Mutating a minibinder against an XRE family regulator

This site mixed acidic side chains with exposed hydrophobic ones and a short stretch of strand. A binder therefore faced the problem of covering nonpolar surface without stranding the charges and backbone groups beside it. The target was a DNA-binding XRE family transcriptional regulator from Paracoccaceae, possibly a single domain of it. All structures and outcomes here were computational predictions, untested by experiment.

Target sequence: MSLNTLAAGEDELLPADYVNRLLNGENALCVYRDLRGMTQAALAEKAGVNRVTVAEIETGRKQGSVATLRALANALGVSLDDLAD

Starting binder, 93 residues: DVPPIFVDAETARRPGELLRRARRRHPERRLPALSLVFPPDDGGPYRVFEMDADGRSLREREATREEFAAPFTPRRSVRRHLRVLRRARAALQ

Predicted starting complex, target first:
């Protein structure tokens, strides 16, 4: 079984390019959204949040409430801890 | 034993410098274990930059074949390493 093909319930495997972006301090919401191939508008729609809020969180102009970050994490299929700085 | 994360050589150097500085400035602090696997700039075998669980050893060694078989990292390990780096950064304030 390759590292890209994990059984259900195992942790997701991240390609090095995305790991590098996270370690270099890029906003986690932006990195995970890009990993999922989603636009800010598509993510906002799926999460039920305002698109402007997504943009502001990604640029660091807004921290985002716990409820907002949870909705975004659910829409991206990651944990809240993955998005919290 | 801390699962490694895969990064590029430049990314590995910045955390290493940060950790060395944090340890010199605050030798009494314990930092969580960290392990970074990266391809060196010179095209040689993959390297591992690591700190043990007590935060006392910071070393570089050649990666084993198993450590570089695929350049992918579990998301949980990435979160753990980000936490280590955040704590090191805070220690230098």

Each round mutated the binder and compared it with the parent sequence, the best design up to that point.

Round 1 combined p.Thr11Ala, p.Leu34Phe, p.Glu60Ile and p.Pro71Arg, and was disfavored by the calculation. The variant could not be placed reliably on the target. Of the replaced residues, only Thr11 had made substantial contact, touching target Leu23 and hydrogen bonding to Asn24, but no mutation could be singled out.

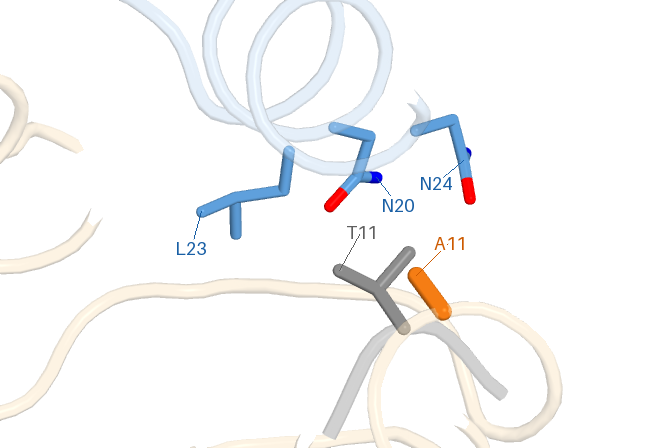
The site of p.Thr11Ala with target Asn20, Leu23 and Asn24; close-ups show the old side chain in gray, the new in orange and target residues in blue. Throughout, dashed lines are the polar contacts of just the one model drawn; the text follows the consensus of the predictions, so the two can differ.

Round 2, p.Gly16Ala with p.Ala91Leu, was predicted to be helpful, and became the parent sequence. Neither helical position held a contact with the target before or after, although binder Arg76 and Arg79 newly engaged target Glu10. Alanine suits a helix better than glycine, so the benefit may have come through the binder's fold.

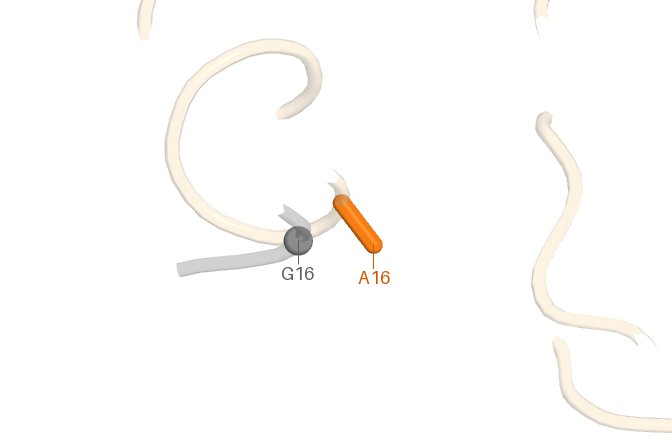
The site of p.Gly16Ala, with no target residue near enough to draw.

In round 3, p.Thr11Ala, p.Pro39Leu, p.Thr64Ser and p.Thr73Val made the binder less likely to bind, by the model. Val73 kept the backbone pairing with target Leu14 and reached Val19. Ala11, however, gave up contact with target Asn20 and Leu23, and binder Asp8 also let go of Asn20. Those losses were a plausible cause, since the other two positions lay off the interface.

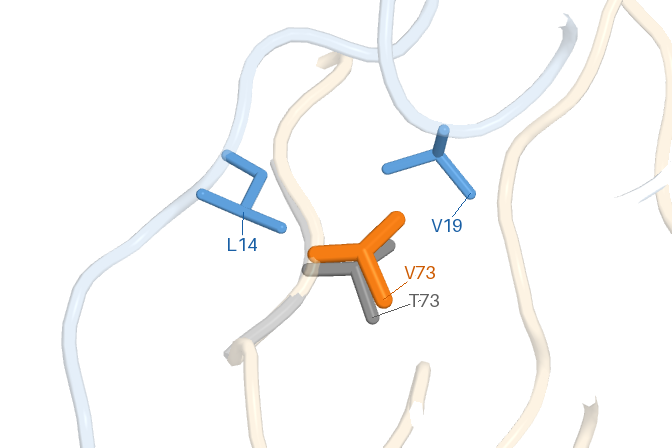
The site of p.Thr73Val with target Leu14 and Val19.

Round 4 tested p.Arg75Val alone, which was predicted to be harmful. At the start of the binder's second helix, arginine had lain against target Leu14, Tyr32 and Val78 and formed salt bridges to Glu12 and Asp82. Valine still met target Glu12 and Leu14, but apparently lacked the reach and charge to do the rest.

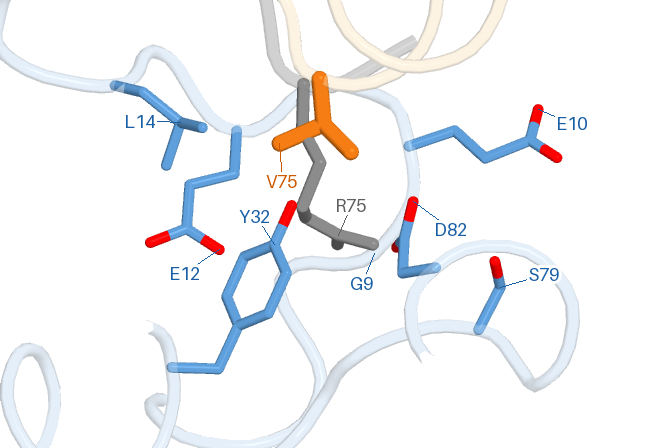
The site of p.Arg75Val among target Glu12, Leu14, Tyr32 and Asp82.

Round 5 introduced p.Ser77Leu, which was predicted to be harmless but no improvement, and it was not kept. Neither side chain at this helical position made lasting contact with the target.

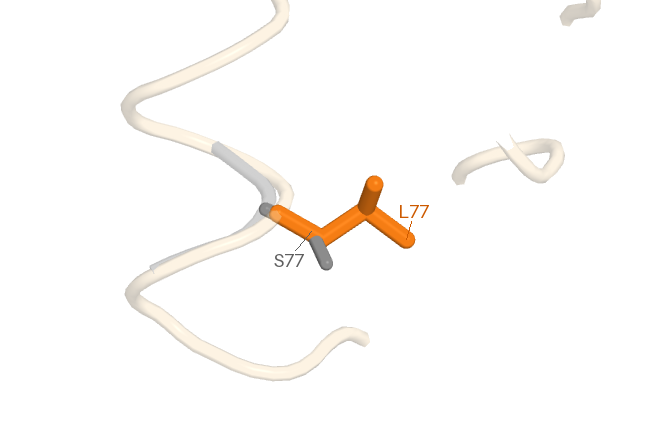
The site of p.Ser77Leu, with no target residue within drawing range.

With p.Leu36Gln, p.Thr73Ile, p.Arg75Leu and p.Arg79His, round 6 was strongly disfavored by the calculation. Leu75 preserved much of the nonpolar contact, and His79 hydrogen bonded to target Tyr32, but the arginines' salt bridges to target Glu10, Glu12 and Asp82 vanished. Losing positive charge over this acidic patch probably contributed.

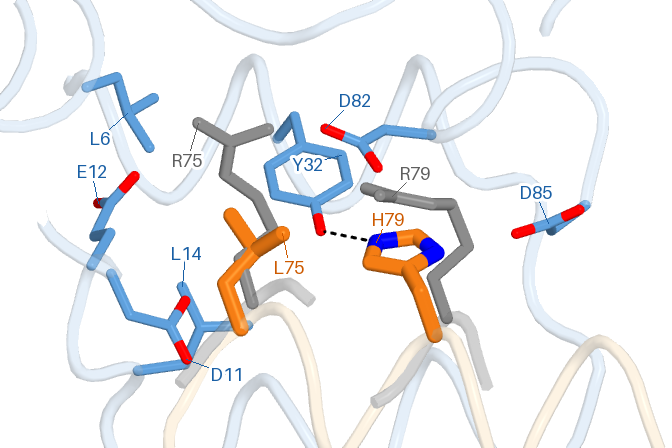
The sites of p.Arg75Leu and p.Arg79His near target Glu12, Leu14, Tyr32 and Asp82.

After p.Arg75Gly in round 7, the binder was less likely to bind, by the model. Glycine retained only backbone hydrogen bonds, to target Asp11 and Glu12, which suggested that backbone pairing could not make up for the missing side chain.

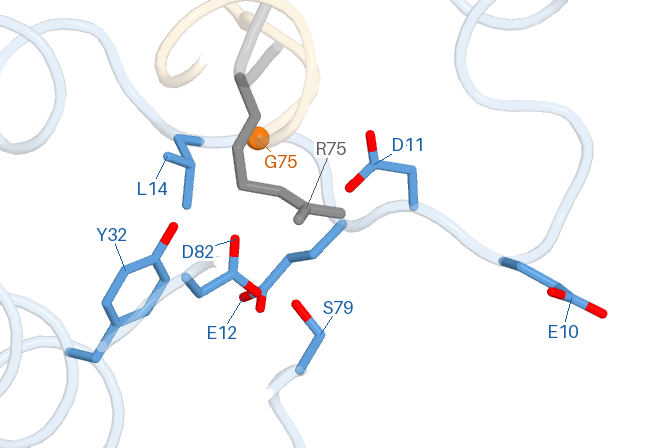
The site of p.Arg75Gly with target Asp11, Glu12, Leu14 and Asp82.

Round 8 paired p.Pro71Leu with p.Arg75Lys and was predicted to be very harmful. No dependable complex emerged. Lysine kept the charge but lacked arginine's flat, multiply hydrogen-bonding guanidinium group. Alternatively, removing the proline, which had grazed target Ala16, may have loosened the loop before the binder's pairing strand.

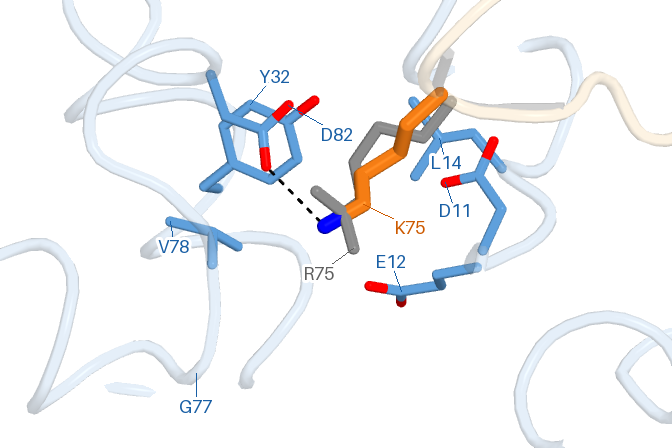
The site of p.Arg75Lys with target Glu12, Tyr32, Val78 and Asp82.

The calculation disfavored round 9, p.Thr11Ser with p.Pro71Val. Serine maintained the hydrogen bond to target Asn24 but, lacking threonine's methyl group, lost Leu23. Val71 did not reach the target, and the binder's links to target Glu10 disappeared. Either mutation could have been responsible.

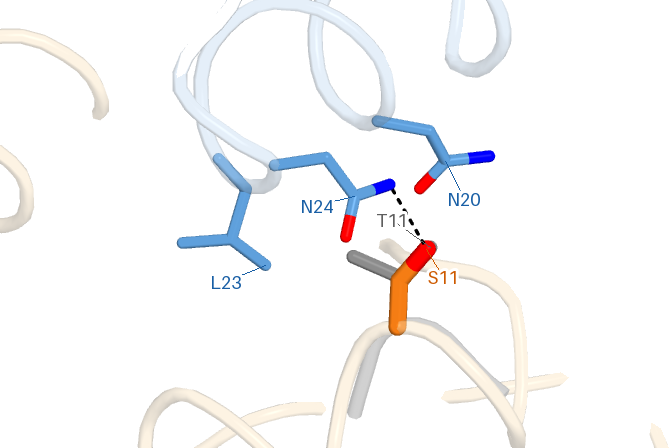
The site of p.Thr11Ser with target Asn20, Leu23 and Asn24.

Round 10 brought p.Phe6Tyr, p.Arg23Leu, p.Leu34Phe and p.Pro39Arg, and the result was much more likely to bind, by the model. All four entered the parent sequence. Tyr6 only brushed target Ala16 and Val19, as phenylalanine had, and the others stayed off the interface. Binder Thr11 gained a hydrogen bond to target Asn20, while the links to target Glu10 lapsed. The contacts did not explain so large a gain.

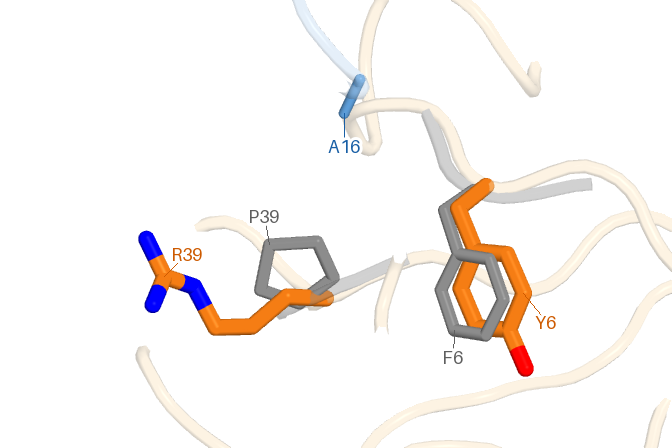
The sites of p.Phe6Tyr and p.Pro39Arg with target Ala16.

In round 11, p.Asp8Glu and p.Leu82His were predicted to be very harmful. The binder shifted on the target. Glu8 kept only a backbone hydrogen bond to target Asn20, and His82 merely skimmed target Leu22, where leucine had covered Leu22 and Leu23. A polar ring probably suited that hydrophobic patch poorly, though its effect was not isolated.

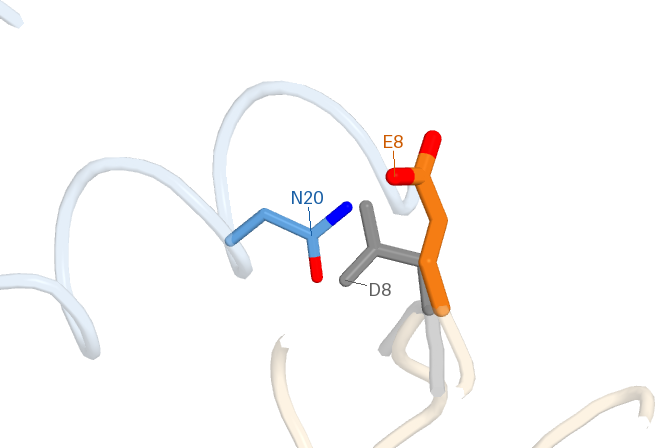
The site of p.Asp8Glu with target Asn20.

Round 12, p.Arg75Asn, was strongly disfavored by the calculation. Asparagine hydrogen bonded to target Tyr32 and Asp82, yet formed no salt bridge and lost contact with target Val78. Neutral hydrogen bonds seemed a poor substitute for a long, charged side chain.

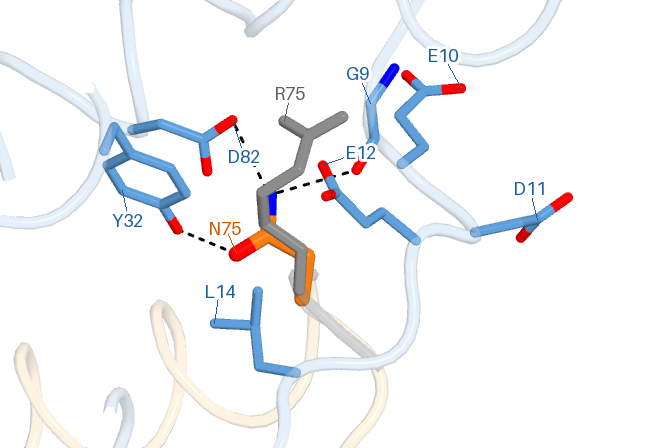
The site of p.Arg75Asn with target Glu12, Leu14, Tyr32 and Asp82.

Together, p.Val7Ser, p.Pro74Asp, p.Arg79Asp and p.Leu82Met left the round 13 binder far less likely to bind, by the model. Asp74 sat near target Asp11, and Asp79 faced target Asp82 where a salt bridge had been, so repulsion was a likely contributor. Ser7 also lost contact with target Val19, and Met82 with target Leu22.

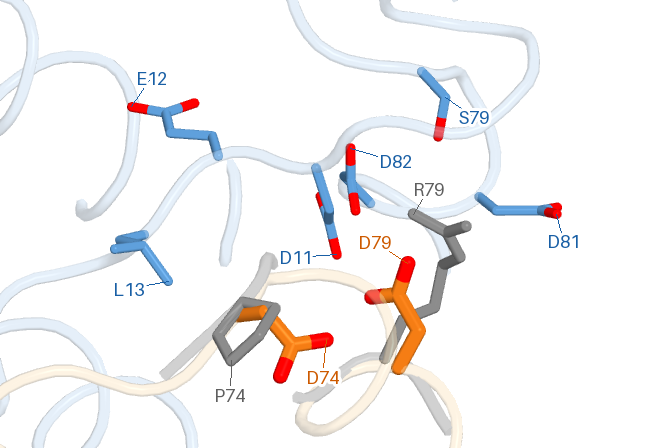
The sites of p.Arg79Asp and p.Pro74Asp near target Asp11, Leu13, Asp81 and Asp82.

Round 14 joined p.Leu36Gln to p.Arg86Tyr and was predicted to be harmful. Arg86 had rested against the target's terminal Asp85 and hydrogen bonded to its backbone, whereas tyrosine made no lasting contact. Gln36 lost a faint touch on target Leu23 and may also have disturbed the binder's first strand.

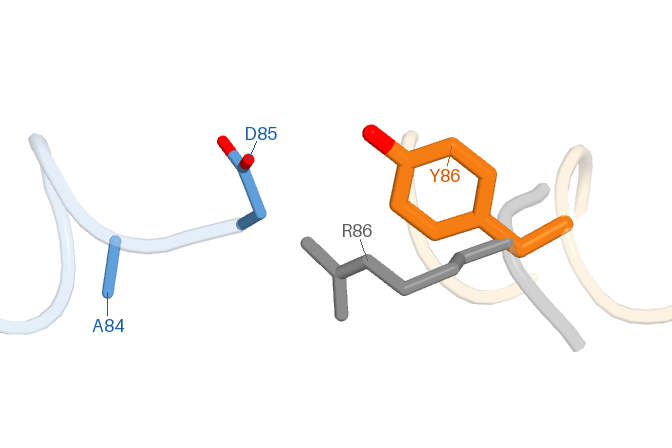
The site of p.Arg86Tyr with target Ala84 and Asp85.

The calculation strongly disfavored p.Thr11Glu, p.Arg14Ser, p.Arg76His and p.Leu82Val in round 15. It found no trustworthy placement, so new contacts could not be read. The replaced residues included Thr11 beside target Asn20 and Asn24, Arg76 with its salt bridge to target Asp11, and Leu82 over target Leu22 and Leu23.

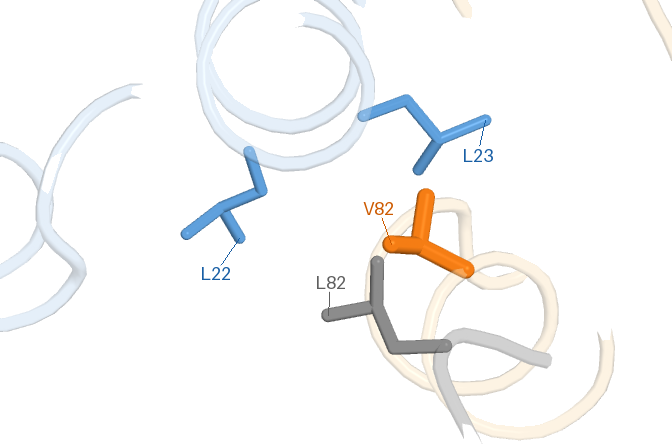
The site of p.Leu82Val, overlaid on the parent sequence's pose, with target Leu22 and Leu23.

Round 16 applied p.Ser77Leu to the current parent sequence, where it was favored by the calculation and kept. Serine had grazed target Asp11, and leucine only grazed target Leu3. Binder Pro71 gained a backbone hydrogen bond to target Ala16, but that had also happened in round 5 without benefit. The contacts left the gain unexplained, and it appeared to depend on the surrounding sequence.

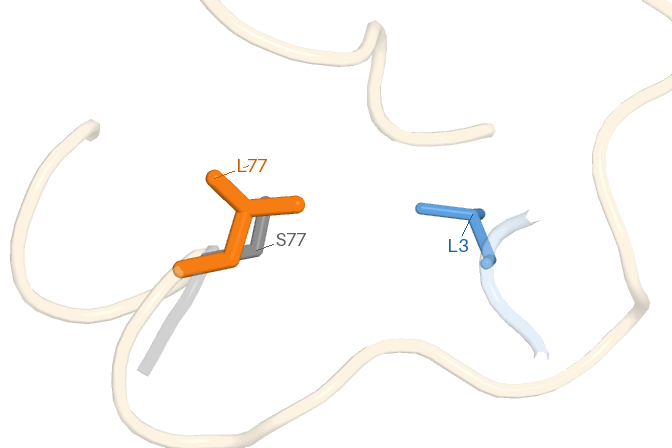
The site of p.Ser77Leu with target Leu3.

In round 17, p.Ile5Val was predicted to be harmless, with no gain, and the parent sequence stayed. Both side chains in this loop only skimmed target Val19 and Leu23, so the lost carbon probably mattered little.

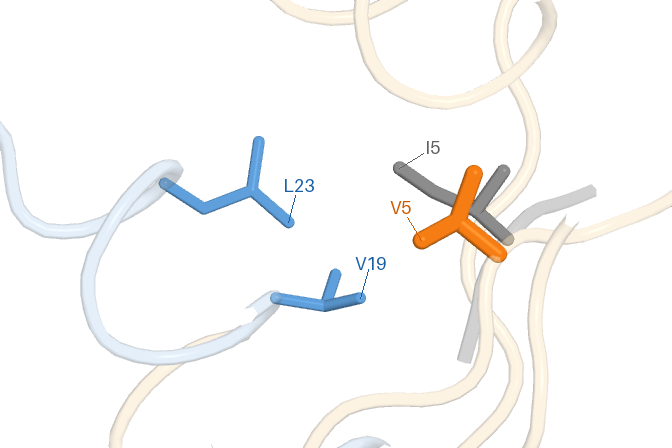
The site of p.Ile5Val with target Val19 and Leu23.

The best design came from round 16 and carried p.Phe6Tyr, p.Gly16Ala, p.Arg23Leu, p.Leu34Phe, p.Pro39Arg, p.Ser77Leu and p.Ala91Leu. By the model, it was far more likely to bind than the start, and its interface was confidently predicted.

Final binder: DVPPIYVDAETARRPAELLRRALRRHPERRLPAFSLVFRPDDGGPYRVFEMDADGRSLREREATREEFAAPFTPRRLVRRHLRVLRRARALLQ

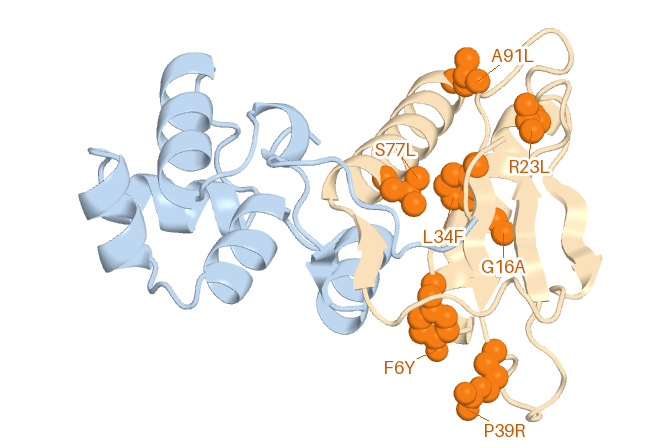
The final complex, with the target pale blue, the binder pale orange and side chains differing from the start as orange spheres.

The predictions favored a binder that paired its backbone, from Pro71 to Arg75, with target Glu12, Leu14 and Ala16, and laid Phe72 across target Leu13 to Pro15. The clearest side-chain preference was for binder Arg75, long enough to cross target Leu14 and Tyr32 and charged to meet Glu12 and Asp82. With less direct evidence, they favored arginines at binder positions 76, 79 and 86 along the acidic surface, leucine at 82 over target Leu22 and Leu23, and the small polar Asp8 and Thr11 beside the target's Asn20 and Asn24. They disfavored shorter, neutral residues at binder position 75, and combinations that put acids against the target's acids or a polar ring on its leucines. The gains came from leaving the central contacts intact and changing positions at the edge of the interface or away from it.